How can a nanobody grip a site made largely of loops, where acidic and small polar side chains lie beside a few hydrophobic ones? Each polar group it covers gives up water and needs a new partner, while the nonpolar groups call for a close fit. Such a site is the problem here, on a blue (type 1) copper domain-containing protein from Prochlorococcus. All structures and binding effects below are computed; none is measured.

Target sequence: MRSLLLLPLLLGFSFPANAKSETYFIDVSAESIENYILSGKDKNGSVSGNDPTVTVNKGDTIVFNVDAFSHPFYIKTEFSRGGGDQVTKGTLSGNPGTQDGKLSWNTTGVSAGKYYYVCSPHAPFGMGGSIIVE

Starting nanobody: QVQLVESGGALVQPGGSLRLSCAASGFTFSIYIMRWYRQAPGKEREWVAGIAGGTGDTKYEDSVKGRFTISRDDARNTVYLQMNSLKPEDTAVYYCAKRANGPDSPGYFYWGQGTQVTVSS

Computed backbone of the complex, before any changes:
Amino acid sequence: MRSLLLLPLLLGFSFPANAKSETYFIDVSAESIENYILSGKDKNGSVSGNDPTVTVNKGDTIVFNVDAFSHPFYIKTEFSRGGGDQVTKGTLSGNPGTQDGKLSWNTTGVSAGKYYYVCSPHAPFGMGGSIIVE
Amino acid sequence: QVQLVESGGALVQPGGSLRLSCAASGFTFSIYIMRWYRQAPGKEREWVAGIAGGTGDTKYEDSVKGRFTISRDDARNTVYLQMNSLKPEDTAVYYCAKRANGPDSPGYFYWGQGTQVTVSS
Repeated sequence: MRSLLLLPLLLGFSFPANAKSETYFIDVSAESIENYILSGKDKNGSVSGNDPTVTVNKGDTIVFNVDAFSHPFYIKTEFSRGGGDQVTKGTLSGNPGTQDGKLSWNTTGVSAGKYYYVCSPHAPFGMGGSIIVE
Repeated sequence: QVQLVESGGALVQPGGSLRLSCAASGFTFSIYIMRWYRQAPGKEREWVAGIAGGTGDTKYEDSVKGRFTISRDDARNTVYLQMNSLKPEDTAVYYCAKRANGPDSPGYFYWGQGTQVTVSS
């Protein structure tokens, strides 16, 4: 698995994709029932705004720092109301449904695909976003 | 434009009660969290209570729990703070607040002008 190193701009080395897992930190807040506000990073750079997509590689860890009073935060396989449909692959650390605390997802063993972060009571209003595991 | 106007501040004796009001306009009031803060002379502004849009869930700073009640009337775009068993340490300017809900200013607060509460004998 070796991408041809064409030219890392003459000054540096472009290393091929490696097996190193990354850890991403994302702050989560909410001021209305319509959306979360995220601020942090993913594999593609900055993550910010209302219900943005978060993209990571399989094996990466996402740490959500939740401060979203009245908006229980879950990581789920479906964009659904309630505390059901939570991810069962990988390792969750912290408290699912937290409104003030950390929820961390280690995606080791997670199939590539689309997952969700969701506010349990407000999913019907679209409160939440996609997590893409590649 | 967001506007918040507080009223109801007064001079009261210890053990007394007051009800503060905050009239809101310029946003969809019913879906937003509304908050009360207070600022005593020489101190930083501190959070007192909050009430969620939608659910109406409430949260209080520990020193006011059981004495203060935050409520809202979405039909009138108004948030209230019922303050009972007032103590001299509750003396402050009370502000109602709304945080911005956008990517450009995620931590920005809109404030009212404040209303003075003074608790002294």

Numbering is sequential along each chain, with no antibody scheme. In the starting model, the binder's CDR1 forms backbone hydrogen bonds with a target loop at E31 and I33. Binder R35 and R99 form salt bridges with target E31, CDR2 meets target F69 and S70, and CDR3 reaches target N35 and G49. Each mutant is made from, and compared with, the best design so far, called the parent.

## G54F

Does the G54F mutant bind the target less well than the parent? Yes, it is predicted to bind less well.

Binder G54, in CDR2, only grazes target I33. With phenylalanine there, the complex cannot be modelled reliably. The loop may need glycine's small size or backbone freedom. The parent stays.

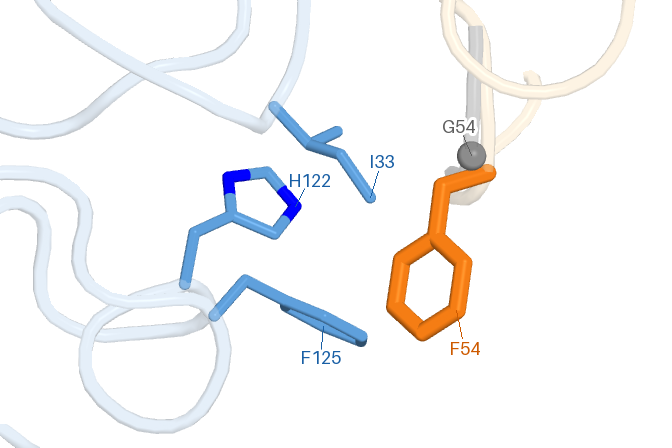
G54F with target I33, H122 and F125; close-ups show the old side chain in gray, the new in orange and target residues in blue. These views use one predicted model apiece and draw its polar contacts as dashes; some don't hold up in repeat predictions, and the text doesn't count them.

## N101G

True or false: N101G strengthens binding to the target. False; predicted binding gets weaker.

Binder N101, in CDR3, rests against target E31 and hydrogen-bonds to target N35. The mutant has no dependable placement on the target. Glycine removes the bonding amide and may also loosen the loop, so N101 is kept.

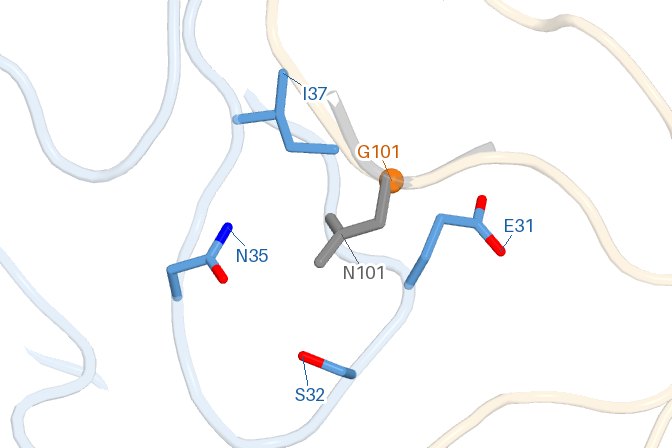
N101G with target E31, S32, N35 and I37.

## P106R

Would the P106R mutant be a stronger or a weaker candidate for binding? Stronger, the prediction suggests.

Binder P106, in CDR3, has no consistent target contact, whereas arginine brushes D27 and S29 on a target strand. Elsewhere, binder I33 loses contact with target F69. A positive charge near the acidic target D27 could explain the gain, although the contact is light. P106R enters the parent.

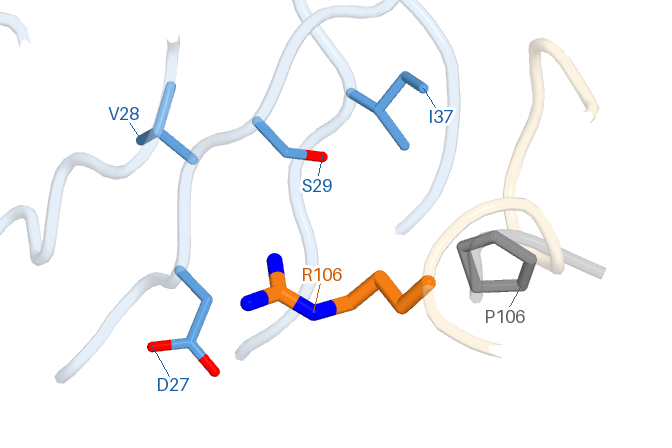
P106R with target D27, V28, S29 and I37.

## R99H

If R99H were adopted, would it be worth keeping? No, computed binding declines with it.

Binder R99, in CDR3, lies against target E31 and forms a salt bridge with it. Histidine keeps the contact but loses the bridge, probably because it is shorter and mostly uncharged. R99 remains.

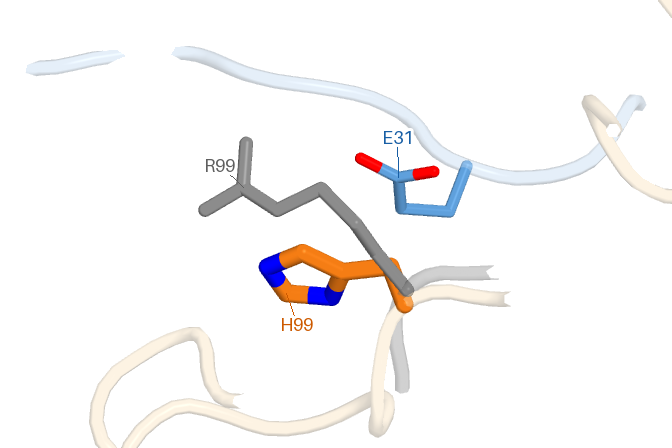
R99H with target E31.

## A52Y

Is it true that A52Y would impair recognition of the target? True; predicted recognition is greatly impaired.

Binder A52, in CDR2, sits against target F69. Tyrosine contacts both F69 and S70 of the target, but binder D57 loses its packing with S70. The large ring seems to crowd its neighbours, and the parent keeps alanine.

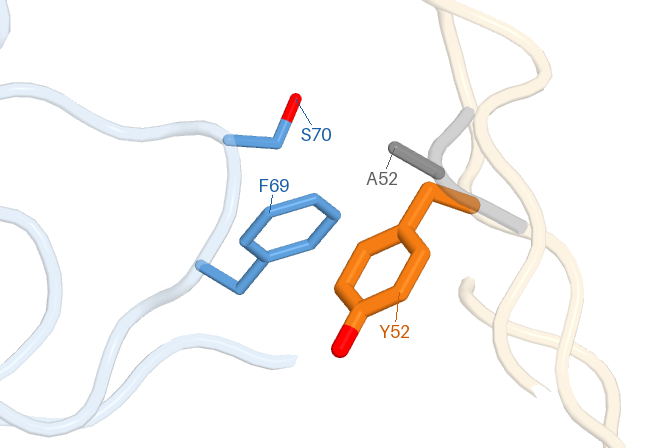
A52Y with target F69 and S70.

## I33M and D104N

Does the mutant with I33M and D104N bind less well than the parent? No, it is predicted to bind better.

In CDR1, methionine keeps binder I33's backbone hydrogen bond to target E31 but gives up the packing against that residue. Binder A52 also loses its packing with target F69. Position 104, in CDR3, has no lasting target contact before or after.

These contacts do not explain the gain. Removing a negative charge may help against an acidic site, but neither mutation is tested alone. Both are carried forward.

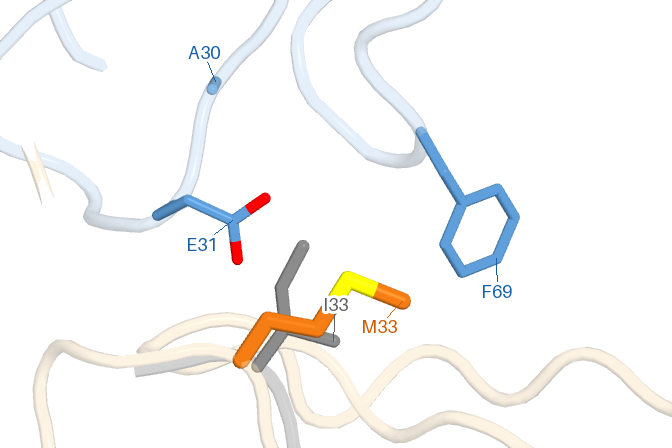
I33M with target A30, E31 and F69.

## N101S and R106P

True or false: N101S together with R106P strengthens binding. False; modelled binding weakens.

Serine at binder 101 touches target E31 but lacks asparagine's hydrogen bond to target N35. Returning binder 106 to proline removes the light contact with target D27. Earlier single mutants suggest that either loss could matter. The parent is unchanged.

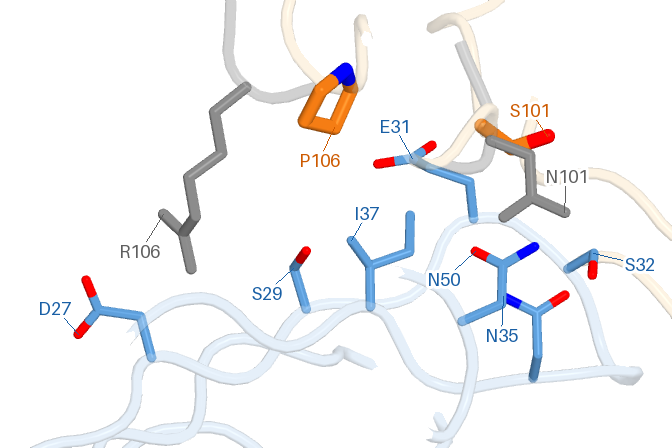
N101S and R106P with target residues including D27, E31 and N35.

## Y32H

Would Y32H make a stronger or a weaker candidate? Weaker, going by the prediction.

Binder Y32, in CDR1, lies across target E31 and S32. Histidine keeps the S32 contact and trades packing with E31 for a hydrogen bond to its backbone. Binder N101 also gains contact with target E31 and a hydrogen bond to target S32. New hydrogen bonds must repay the cost of shedding water, and these apparently do not make up for tyrosine's broader ring. Y32 stays.

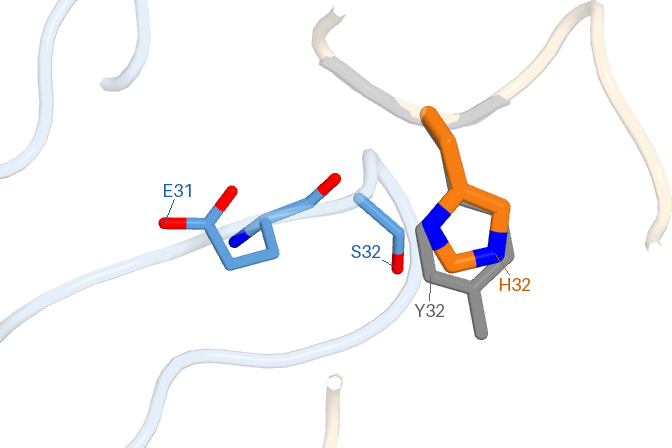
Y32H with target E31 and S32.

## Y32L

Would Y32L be worth keeping for binding purposes? No, binding is expected to decline.

Leucine still meets target S32 but loses target E31, and binder I31 loses its own contact with target S32. Since both a smaller ring and an aliphatic side chain fall short, tyrosine's size and flat shape probably matter. The parent retains it.

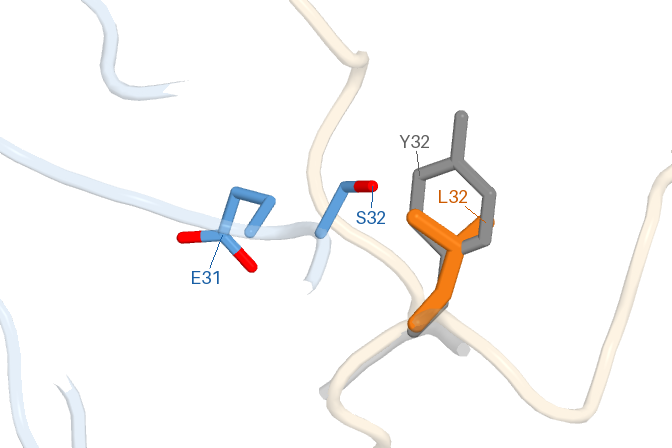
Y32L with target E31 and S32.

## G54L and R106Y

Is it true that G54L with R106Y would impair recognition? True, and the predicted loss is large.

In the parent, binder G54 skims target I33 and binder R106 skims target D27. The mutant yields no trustworthy arrangement of the complex. It both enlarges position 54 and removes the charge at 106, so the blame cannot be divided. Neither mutation is kept.

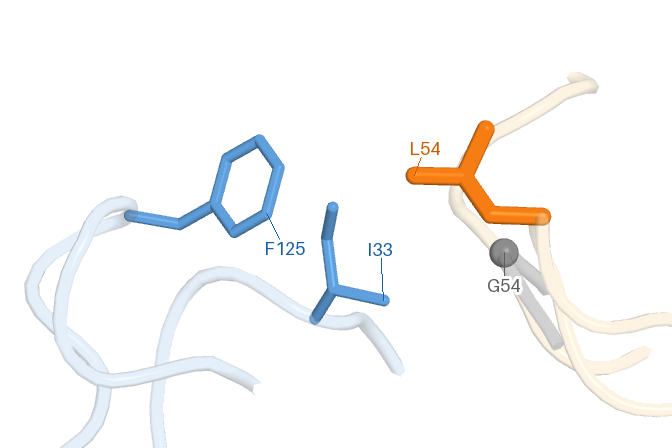
G54L with target I33 and F125.

## R99L

Does the R99L mutant bind less well than the parent? Yes, less well in the computation.

In this parent, binder R99 contacts target E31 without a clear salt bridge, and leucine does the same, so contacts alone do not explain the decline. Taken with R99H, it suggests that a long, positive side chain helps near this glutamate even without a close ion pair. R99 stays.

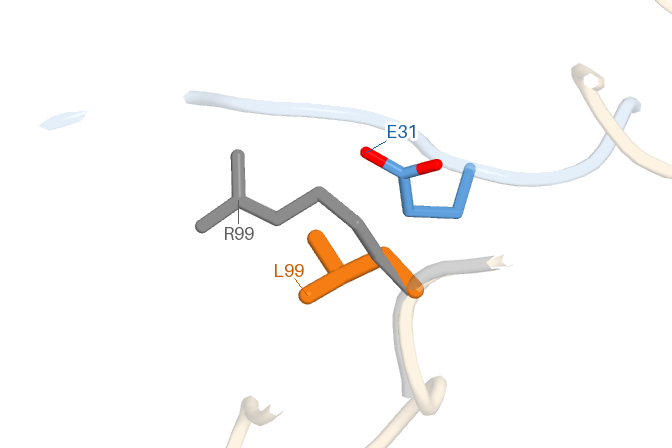
R99L with target E31.

## G53F and K59W

True or false: combining G53F and K59W strengthens binding. False; predicted binding is far weaker.

Both positions are in the binder's CDR2, where G53 lightly touches target I33 and K59 leans on target F69. The mutant cannot be placed with any certainty. Two large rings may overfill this region, though either alone could be responsible. Both are dropped.

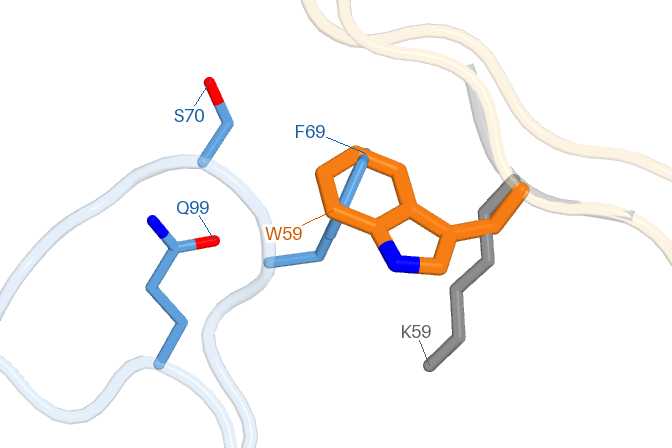
K59W with target F69, S70 and Q99, the mutant laid onto the parent's pose.

## A52F

Would the A52F mutant be a stronger or a weaker candidate? Much weaker, the model indicates.

Binder A52 now makes only a glancing contact with target S70, and phenylalanine leaves the binding geometry unresolved. Tyrosine also fares badly here, which points to ring bulk, rather than the hydroxyl, as the likely trouble. Alanine remains.

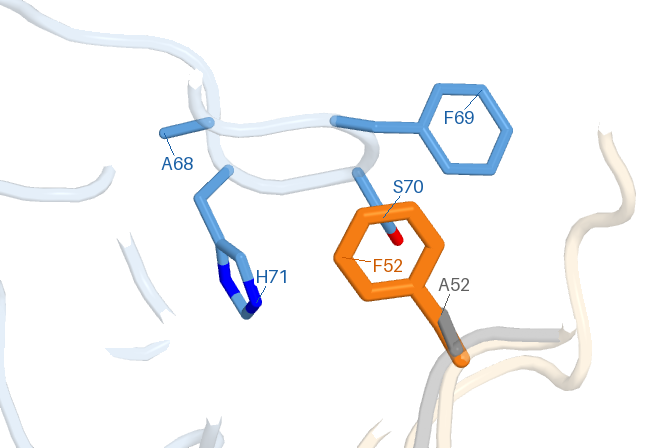
A52F with target A68, F69, S70 and H71, the mutant laid onto the parent's pose.

## I31T

If I31T were adopted, would it be worth keeping? No, predicted binding falls sharply.

Binder I31, in CDR1, nestles against target S32, I33 and E34. Threonine preserves the backbone hydrogen bond and packing with target I33 but loses the residues on either side. Isoleucine's larger nonpolar surface appears to supply something the backbone bond cannot, and it is retained.

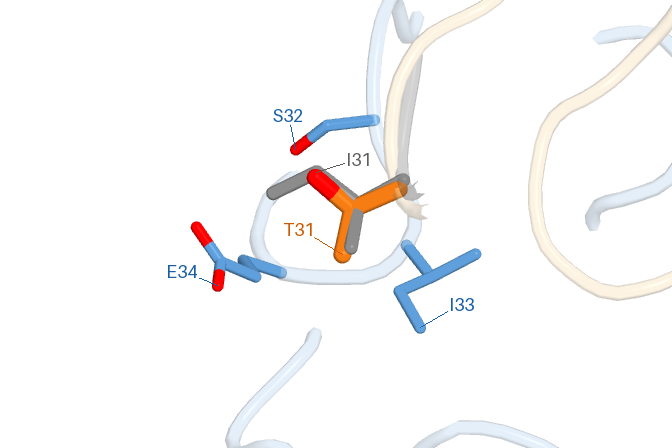
I31T with target S32, I33 and E34.

## R106D

Is it true that R106D would impair recognition? True; computed recognition suffers greatly.

Aspartate loses arginine's faint contact with target D27, and binder Y32 loses its packing with target E31. Repulsion from the acidic site is a plausible cause, consistent with arginine's advantage over neutral proline. R106 stays.

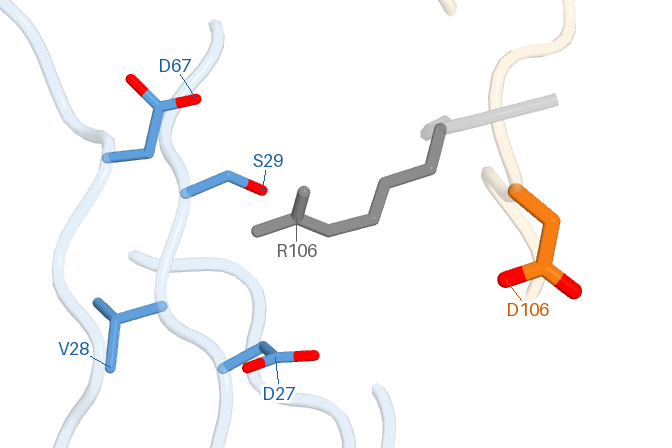
R106D with target D27, V28, S29 and D67.

## N101F and S105E

Does the mutant with N101F and S105E bind less well than the parent? Yes, it is expected to.

Phenylalanine at binder 101 exchanges the hydrogen bond to target N35 for packing with target E31 and I37. Binder S105, also in CDR3, grazes target S29, E31 and I37, whereas glutamate settles against target S48 and G49. The lost bond or the added negative charge may outweigh the new packing. Neither mutation is carried forward.

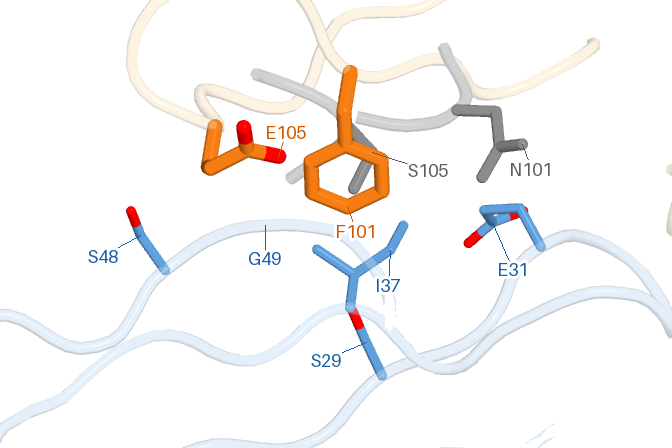
N101F and S105E with target S29, E31, I37, S48 and G49, the parent laid onto the mutant's pose.

## F109A

True or false: F109A strengthens binding. True, predicted binding improves.

Neither phenylalanine nor alanine at this CDR3 position makes a persistent target contact, so the contacts offer no explanation. An indirect effect on loop shape is possible. F109A joins the parent.

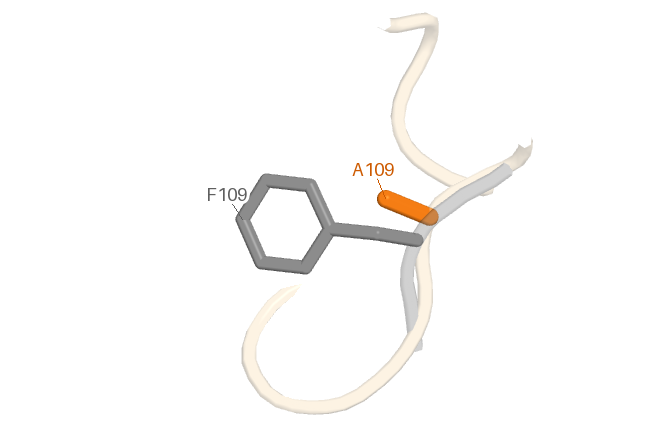
F109A, with no target residue near enough to draw.

## The resulting design

The best design carries I33M, D104N, P106R and F109A. It is predicted to bind far better than the starting nanobody, and its interface is modelled with confidence.

Final sequence: QVQLVESGGALVQPGGSLRLSCAASGFTFSIYMMRWYRQAPGKEREWVAGIAGGTGDTKYEDSVKGRFTISRDDARNTVYLQMNSLKPEDTAVYYCAKRANGPNSRGYAYWGQGTQVTVSS

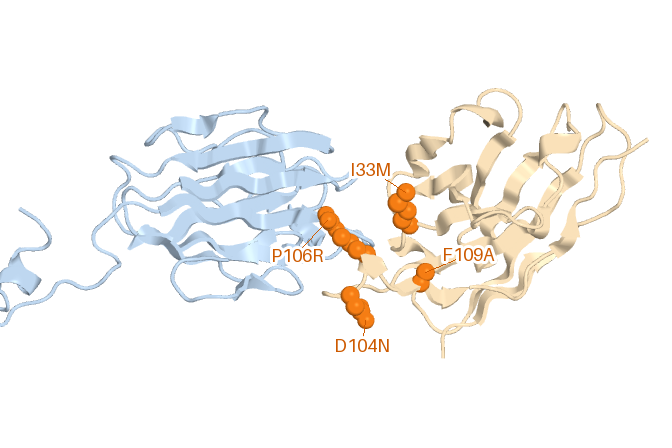
The final complex, with the target pale blue, the binder pale orange and side chains that differ from the start as orange spheres.

## What this target wants

The predictions favor a binder that holds the target loop from E31 to N35. They prefer nonpolar isoleucine at binder 31, tyrosine's broad ring at 32, arginine at 99 beside target E31, and asparagine at 101 to hydrogen-bond with target N35. Binder M33 adds a backbone hydrogen bond to target E31, and binder R35 a salt bridge. Binder T55, D57 and K59 cover target F69 and S70, though these three and R35 are never mutated alone.

At the edge of the interface, the predictions favor a positive charge at binder 106, near target D27, and small residues at binder 52 and 54, and perhaps 53. They also favor alanine at 109 and the pairing of M33 with N104, for reasons the contacts leave open. They argue against bulk in CDR2, an acidic residue at 106, and smaller side chains at 31, 32, 99 or 101, even when the replacement brings new contacts.